The target is a ketoreductase (KR) domain-containing protein from Penicillium, and the sequence used here may be just one domain of it. The site spans a helix, the strand that follows it and part of a further helix, and the binder is a nanobody of 114 residues. Every statement about binding rests on a prediction of the interface, so structures and outcomes alike are computed rather than measured.

Target sequence: MVLSKPDDAPVQKLFDLTGKVVAITGGGRGIGLAVATAYAEAGAKIALLYRTTATTPKTTEELACKYQAQARAYQADVTKPEKISMAINTVAEDFG

Starting nanobody: QVQLVESGGGLVQVGGSLRLSCVVSGSIDDNYYIGWYRQAPGKRREMVADIGPLGYAQYAGSVKGRFTISRDNAKKTSYLQMNNVKPEDTGVYYCRLLGDDVYWGQGTQVTVSS

Folding the sequences together gives this model.
């Protein structure tokens, strides 16, 4: 998927996710960050799940500031079901 | 081991102001979100405000424009300035740190009286 340019408002008009919460794994850089950016432009609230990349909270905050979006990073080992469940519950409490 | 200690709670009159503090202790870098949640009797705990490592704050709609969250990384402290308080602001206020794990303080009572 080609993500919209930052100055291109038509994505928000054509693809409106206002009120939705999107959880994205691996979203601190690369393709995951590009996907998170597209959802933020569409009005979604963003939960970026990451395992080890320590800069992810700051990168997520930069995204939130740039697009005036609600976005937070959540550290979770996706190979451990109990940790994922705890992260999802925290996301729900934060964005609910 | 990360610990959070809240202070500043108490009795405040409607329309008044109160400042809550949360001191973070233990070994943790500053790549975390820190914020405040509250719980009134018989209600679920709800987010009030949080602030990220670069200082970008997010607020619940019910407190936006009345409350201000800030953080001082040198002191490892978060502040919640509560202005123009209302009876519905009454509850136990919990400091929450979202970092390598989720950490909670023990809570501080805020009671708004007329």
């Amino acid at each position: 998927m080609v993500l919209s340019k930052p100055d291109d408002a038509p994505v928000q008009k054509l693809f409106d996710l206002t009120g939705k919460v999107v959880a994205i794994t691996g979203g601190g850089r690369g393709i995951g960050l590009a996907v998170a950016t597209a959802y933020a432009e569409a009005g979604a609230k963003i939960a970026l799940l990451y395992r080890t990349t320590a800069t992810t909270p700051k990168t997520t905050e930069e995204l939130a500031c740039k697009y005036q979006a609600q976005a937070r990073a959540y550290q979770a080992d996706v190979t451990k079901p109990e940790k994922i469940s705890m992260a999802i519950n925290t996301v729900a409490e934060d964005f609910g | 081991q990360v610990q959070l200690v809240e202070s500043g709670g108490g009795l405040v009159q409607v329309g008044g102001s109160l400042r809550l503090s949360c001191v973070v202790s233990g070994s943790i870098d500053d790549n975390y979100y820190i914020g405040w949640y509250r719980q009134a009797p018989g209600k679920r705990r709800e987010m009030v405000a949080d602030i990220g490592p670069l200082g970008y704050a997010q607020y619940a709609g019910s407190v936006k424009g009345r409350f201000t969250i800030s953080r001082d990384n040198a002191k490892k402290t978060s502040y919640l300035q509560m202005n123009n308080v209302k009876p519905e602001d009454t509850g136990v206020y919990y400091c929450r740190l979202l970092g390598d794990d989720v950490y909670w303080g023990q809570g501080t009572q805020v009671t708004v009286s007329s």

Numbering runs sequentially along each chain and follows no antibody scheme. At the start, the nanobody's CDR2 lies against the target helix from Pro57 to Cys65, CDR1 and CDR3 touch the target strand around Arg72 and Tyr74, and framework residues reach the target's Glu93 and Asp94. Each trial mutates the best design so far, which I call the reference.

## Trial 1: the base of CDR3

Arg96→His is predicted to impair binding severely. The binder's Arg96 forms a salt bridge with the target's Asp94, despite sitting near the like-charged target Arg72. Histidine, shorter and mostly neutral, only grazes the target's Thr90 and Asp94, so the lost charge pair is the likely cost.

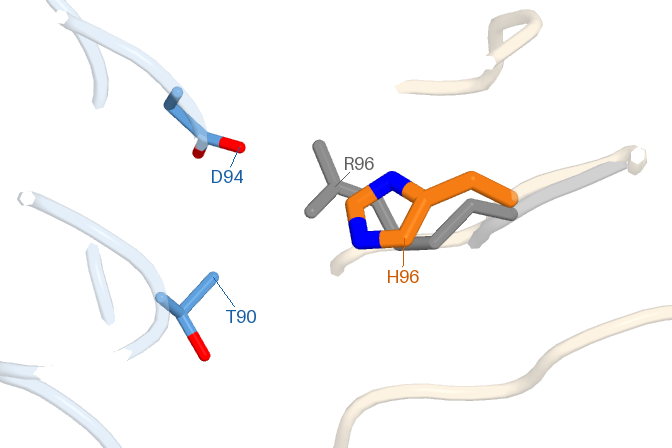
Arg96→His near Thr90 and Asp94, with the old side chain gray, the new one orange and the target's residues blue. In every panel, a dashed line is a polar contact in that particular model; the discussion ignores those that don't recur across predictions.

## Trial 2: all three loops

With Tyr33→Trp/Tyr56→Phe/Leu98→Asp, computed binding goes down sharply. In the reference, Tyr33 rests against the target's Pro57, Arg72 and Ala73, Tyr56 lies along its helix, and Leu98 touches its Tyr74. The variant cannot be placed reliably, so no single mutation can be blamed.

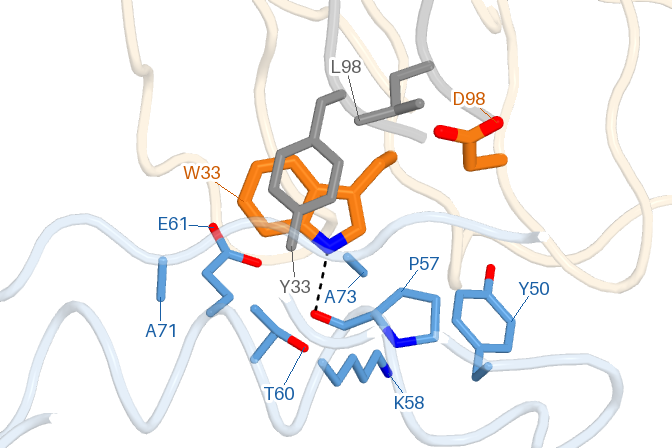
Tyr33→Trp and Leu98→Asp, with target residues including Tyr50, Pro57, Thr60, Glu61 and Ala73.

## Trial 3: positions 54, 56 and 98

Leu54→Phe/Tyr56→Phe/Leu98→Ala is expected to hurt badly. The binder's Leu54 normally covers the target's Lys58, Glu61 and Glu62, with Tyr56 next to it over Glu61, Ala64 and Cys65. Both helix contacts change while Leu98 is shortened, and again no dependable pose emerges to show which matters.

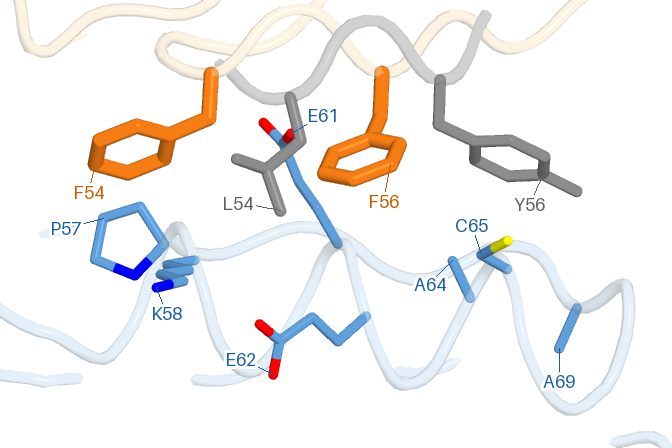
Leu54→Phe and Tyr56→Phe beside the target's Lys58, Glu61, Glu62, Ala64 and Cys65.

## Trial 4: the CDR2 proline

Pro53→Thr is expected to enhance affinity, and it becomes the reference. Proline touches the target's Pro57, Lys58 and Glu61. Threonine keeps the Lys58 contact and adds a backbone hydrogen bond to Glu61, plausibly through the amide hydrogen that proline lacks. Elsewhere, the binder's Tyr56 gains hydrogen bonds to the backbone of target Ala64 and Ala69, and its Met47 meets target Asp94.

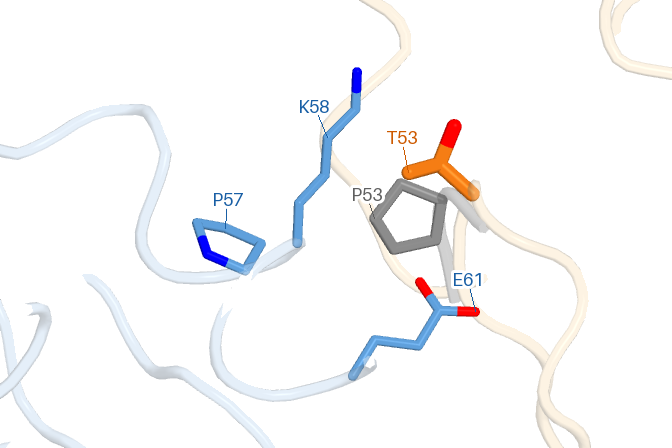
Pro53→Thr beside the target's Pro57, Lys58 and Glu61.

## Trial 5: positions 52, 56 and 98

Computed binding falls steeply with Gly52→Leu/Tyr56→Asp/Leu98→Ile, and the model finds no trustworthy pose. The binder's Gly52 sits just within reach of the target's Glu61, where leucine may not fit, and aspartate removes the Tyr56 ring from the helix. Ile98 also reshapes a contact with target Arg72 and Tyr74, so the causes cannot be separated.

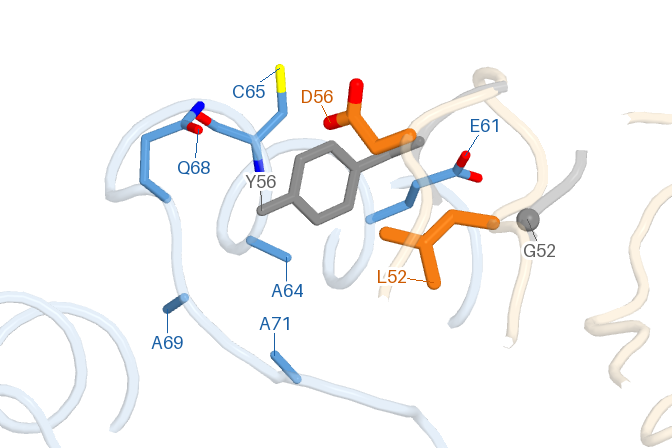
Tyr56→Asp and Gly52→Leu near the target's Glu61, Ala64 and Cys65, with the variant laid onto the earlier design's pose.

## Trial 6: the CDR2 turn and position 98

Leu54→Phe/Gly55→Ser/Leu98→Pro is predicted to impair binding greatly. In the reference, the backbones of Leu54 and Gly55 both hydrogen-bond to the target's Glu61. Replacing glycine could strain this turn and proline could distort CDR3, but without a reliable pose these remain guesses.

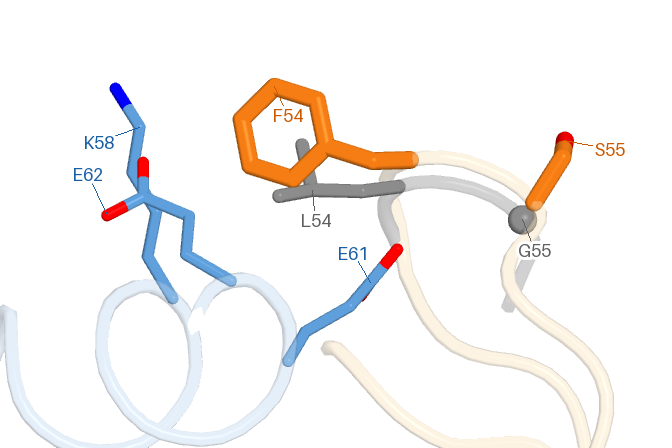
Leu54→Phe and Gly55→Ser beside the target's Lys58, Glu61 and Glu62.

## Trial 7: the edges of the interface

Ile28→Thr/Val102→Ile is expected to reduce affinity. Binder position 28 has no steady target contact either way, and Ile102 merely brushes the target's Met86 as well as the Thr90 that valine reaches. The binder's Asp100 gains contact with target Gln75, while Tyr56 loses its bond to target Ala69 and Leu98 leaves target Arg72. The mutated residues' own contacts do not explain the result.

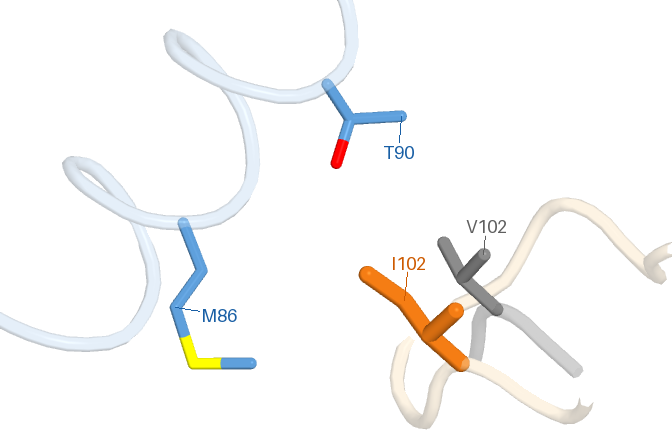
Val102→Ile near the target's Met86 and Thr90.

## Trial 8: larger side chains in CDR2 and CDR3

Thr53→Trp/Leu54→Tyr/Gly99→Leu is expected to hurt. The backbone bonds to the target's Glu61 survive, but Trp53 gives up target Lys58, Tyr54 gives up target Glu62, and Leu99 only skims target Gln75. The binder's Tyr33 also loses its hold on target Pro57, suggesting that the added bulk unseats neighbouring contacts.

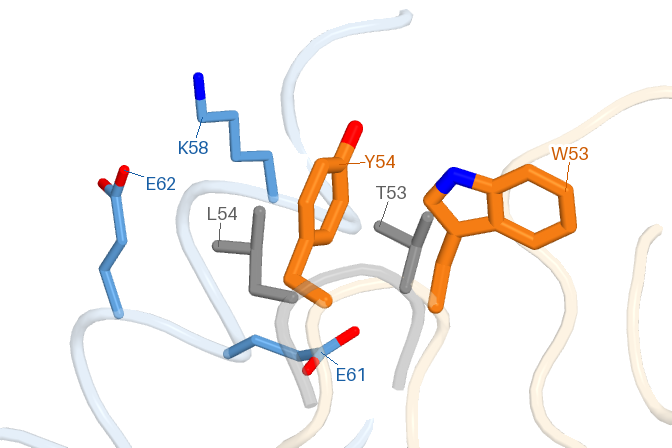
Leu54→Tyr and Thr53→Trp beside the target's Lys58, Glu61 and Glu62.

## Trial 9: positions 52 and 54

With Gly52→Ala/Leu54→Ile, computed binding drops a long way, and the complex has no convincing arrangement. Both mutations look mild, but alanine adds a methyl group close to the target's Glu61 and isoleucine branches next to the backbone that binds it. The loop may have little room for either, though neither is tested alone.

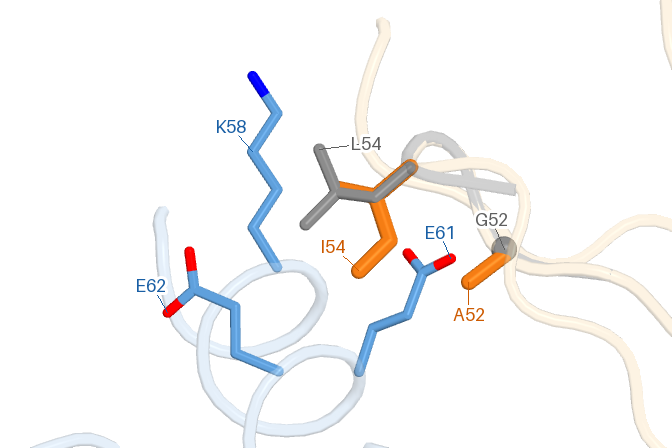
Leu54→Ile and Gly52→Ala near the target's Lys58, Glu61 and Glu62, with the variant laid onto the earlier design's pose.

## Trial 10: positions 55, 99 and 100

Gly55→Phe/Gly99→Glu/Asp100→Leu is expected to reduce affinity greatly. Phe55 keeps the backbone bond to the target's Glu61, Glu99 stays marginal, and Leu100 makes fuller contact with target Gln75, while the binder's Leu98 slips off target Arg72. These changes hardly account for so large an effect; replacing two glycines may strain the loops.

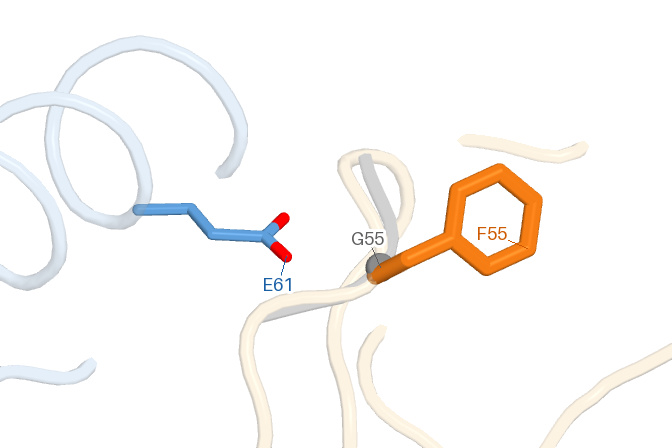
Gly55→Phe beside the target's Glu61.

## Trial 11: positions 54, 58 and 99

Leu54→Lys/Gln58→Ile/Gly99→Gln is predicted to impair binding severely. Lysine might seem suited to the target's glutamates, yet it forms no salt bridge and loses Glu62. The binder's Ile58 cannot make glutamine's hydrogen bond to the backbone of target Ala71, and Gln99 adds nothing firm. The binder's Asp50 gains a backbone bond to target Arg72, but Leu98 loses that arginine and Thr53 loses target Lys58.

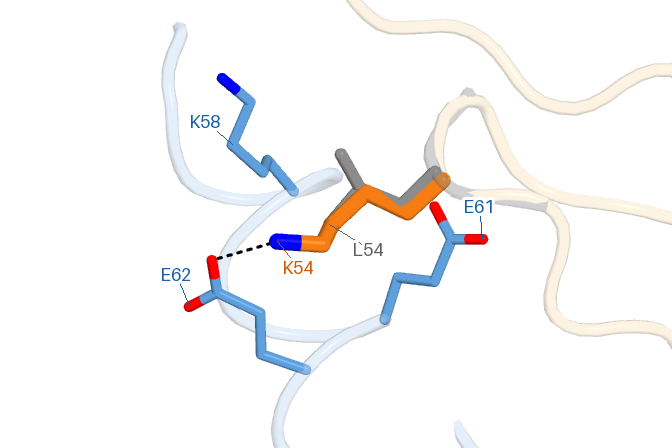
Leu54→Lys beside the target's Lys58, Glu61 and Glu62.

## Trial 12: position 56 alone

Computed binding goes down with Tyr56→Asp. The aspartate gains a salt bridge with the target's Arg72 and still touches its Glu61 and Cys65, but loses contact with Ala64 and the hydrogen bonds to the Ala64 and Ala69 backbone. The binder's Met47 and Leu98 also lose contacts. A new charge pair apparently does not repay the removal of a broad aromatic side chain.

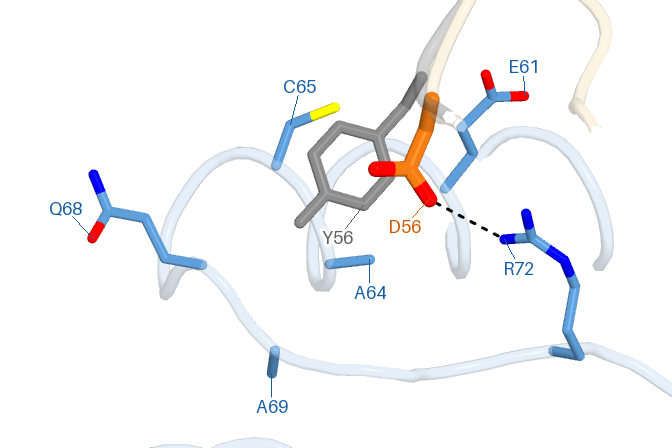
Tyr56→Asp among the target's Glu61, Ala64, Cys65, Ala69 and Arg72.

## Trial 13: position 54 alone

Leu54→Thr is expected to hurt. Threonine adds a hydrogen bond to the target's Glu61 but no longer reaches Glu62, and the binder's Tyr33, Thr53 and Leu98 each lose a contact. Leucine probably suits this charged patch because it lies across the aliphatic stems of the target's lysine and glutamates.

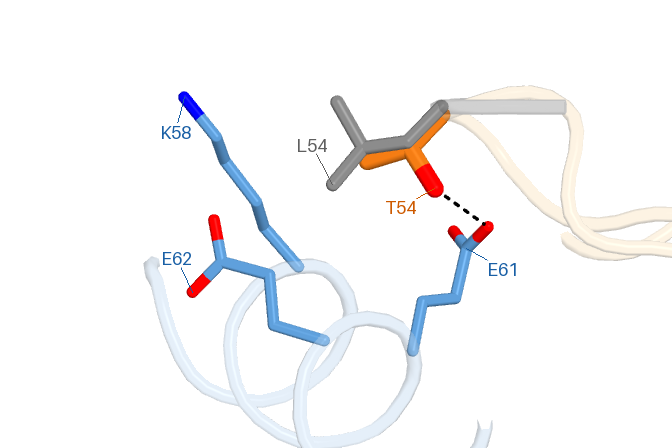
Leu54→Thr beside the target's Lys58, Glu61 and Glu62.

## Trial 14: positions 33 and 102

Tyr33→Phe/Val102→Ile is predicted to improve binding, and both mutations pass into the reference. Phe33 gives up tyrosine's hydrogen bonds to the target backbone at Pro57 and Ala73, but keeps its other contacts and adds Thr60 and Glu61. Without the hydroxyl, the ring may settle more snugly between helix and strand. Ile102 now rests against target Thr90, and the binder's Tyr37 gains a bond to the backbone of target Asp94. Ile102 was also part of the unfavorable pair in trial 7, which points toward Phe33 without isolating it.

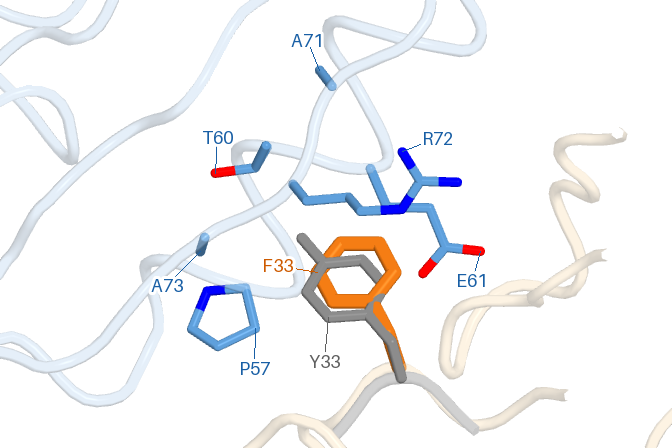
Tyr33→Phe among the target's Pro57, Thr60, Glu61, Arg72 and Ala73.

## Trial 15: positions 28, 53 and 57

With Ile28→Thr/Thr53→Pro/Ala57→Gly, computed binding goes up, and this design becomes the reference. Binder positions 28 and 57 have no steady target contact before or after. The restored Pro53 touches the target's Pro57 and Lys58 and loses the backbone bond to Glu61, which the binder's Gly52 now makes instead. The binder's Asn31 gains target Tyr50 and Ala54, while Tyr37 and Arg45 let go of target Glu93. The interface seems to shift as a whole, so no one mutation earns the credit, and the preference at position 53 may depend on its neighbours.

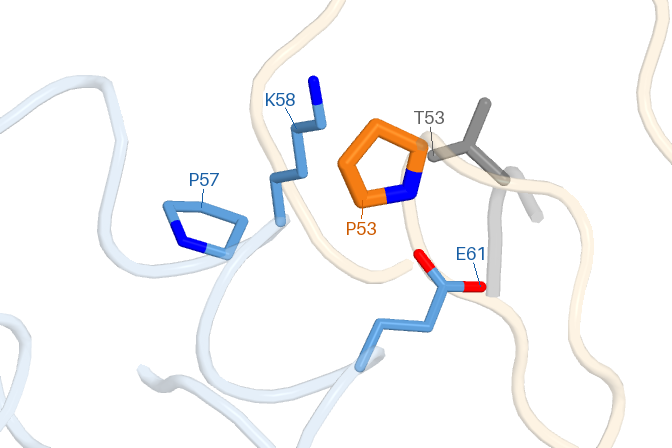
Thr53→Pro beside the target's Pro57, Lys58 and Glu61.

## Trial 16: position 99 alone

Gly99→Thr is expected to hurt a great deal. The binder's glycine lightly touches the target's Tyr74, Gln75, Ala87 and Thr90, whereas threonine only grazes Gln75. The binder's Leu98 leaves target Arg72, Asn31 moves from target Tyr50 toward Pro57, and Arg45 regains target Glu93. Glycine probably allows a close approach or loop shape that a side chain prevents.

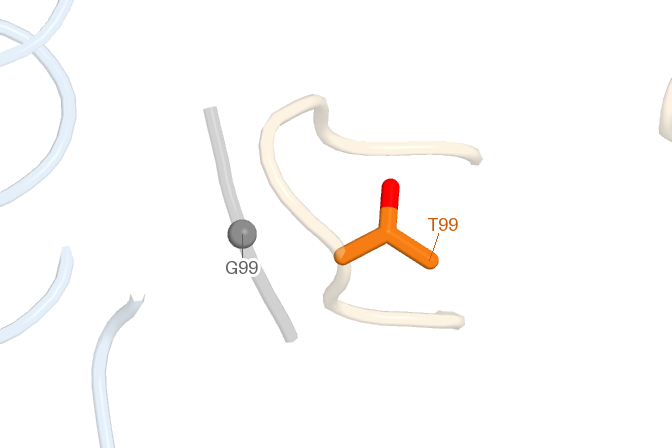
Gly99→Thr, with the old binder laid onto the new pose and no target residue close enough to be drawn.

## Trial 17: positions 54 and 99

Leu54→Ser/Gly99→Tyr is expected to reduce affinity. Serine keeps only the backbone bond to the target's Glu61, and Tyr99 just brushes target Tyr50 and Gln75. Framework contacts with target Glu93 return, but the binder's Asn31 loses its new contacts and Leu98 loses target Arg72. Either mutation could contribute, given the single substitutions at these positions.

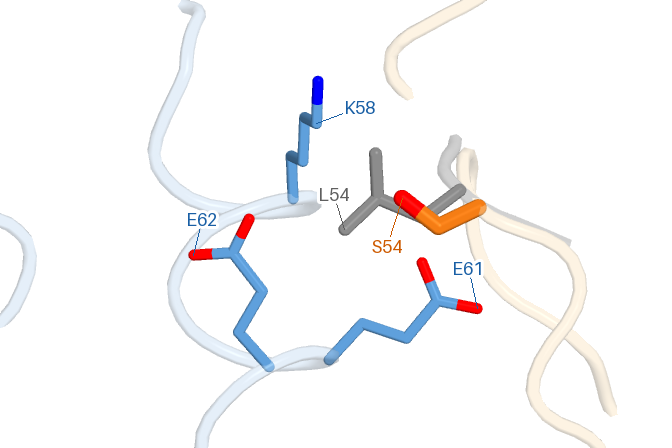
Leu54→Ser beside the target's Lys58, Glu61 and Glu62.

## Trial 18: position 56 in the current reference

Tyr56→Asp is predicted to impair binding strongly. Aspartate again loses the target's Ala64, but this time forms no salt bridge with Arg72 and sits near the like-charged Glu61, which may explain the larger penalty than in trial 12. The binder's Arg45 and Arg96 regain salt bridges with target Glu93 and Asp94, while Asn31 and Leu98 lose contacts.

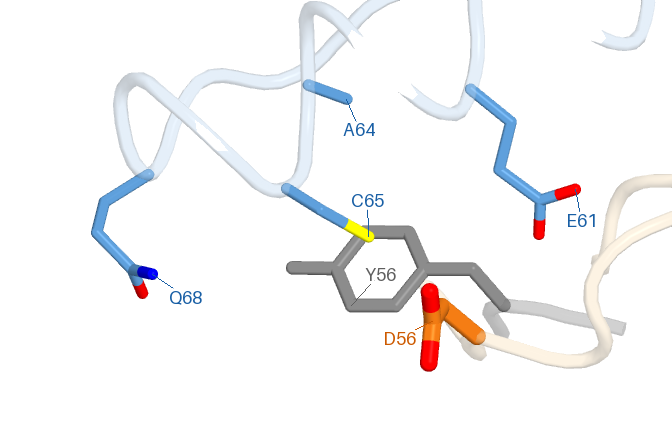
Tyr56→Asp beside the target's Glu61, Ala64, Cys65 and Gln68.

## The best design and what the target wants

The best design overall is the one from trial 15, carrying Ile28→Thr/Tyr33→Phe/Ala57→Gly/Val102→Ile relative to the start. Its interface is modelled with confidence, and its predicted binding is far better than that of the starting nanobody.

Final nanobody: QVQLVESGGGLVQVGGSLRLSCVVSGSTDDNYFIGWYRQAPGKRREMVADIGPLGYGQYAGSVKGRFTISRDNAKKTSYLQMNNVKPEDTGVYYCRLLGDDIYWGQGTQVTVSS

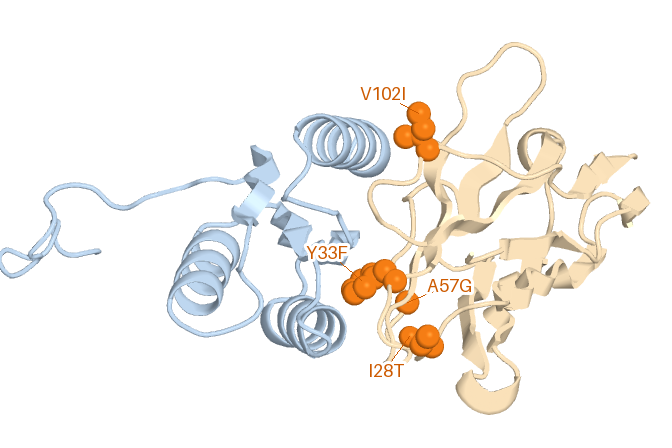
The whole final complex, with the target pale blue, the binder pale orange and the side chains that differ from the start shown as orange spheres.

The predictions favor a CDR2 that holds the target's Glu61 through the backbone of Gly52, Leu54, Gly55 and Tyr56, while leucine at 54 and tyrosine at 56 cover the surrounding helix. Proline and threonine each have a favorable setting at binder position 53. Phenylalanine at 33, favored together with Ile102, spans the target's helix and strand.

Along that strand, the preferred model pairs the binder's Asp50 with target Arg72 and bonds Gln58 to the backbone of target Ala71. The binder's Leu98 lies against target Arg72 and Tyr74, and both it and Asp100 make backbone-to-backbone bonds with target Gln75. Glycine is favored between them at 99. On the further helix, the binder's Ile102 meets target Met86, and Tyr37 and Met47 meet target Asp94. Arginine is preferred over histidine at 96, although its salt bridge does not persist in the final model.

The predictions argue most directly against threonine at binder positions 54 and 99, aspartate at 56 and histidine at 96. Replacing Gly52, Gly55 or Leu98 also looks risky, though these change only alongside other mutations. Despite the many charges on this surface, the models favor close nonpolar contact and backbone hydrogen bonds over an extra polar contact bought at their expense.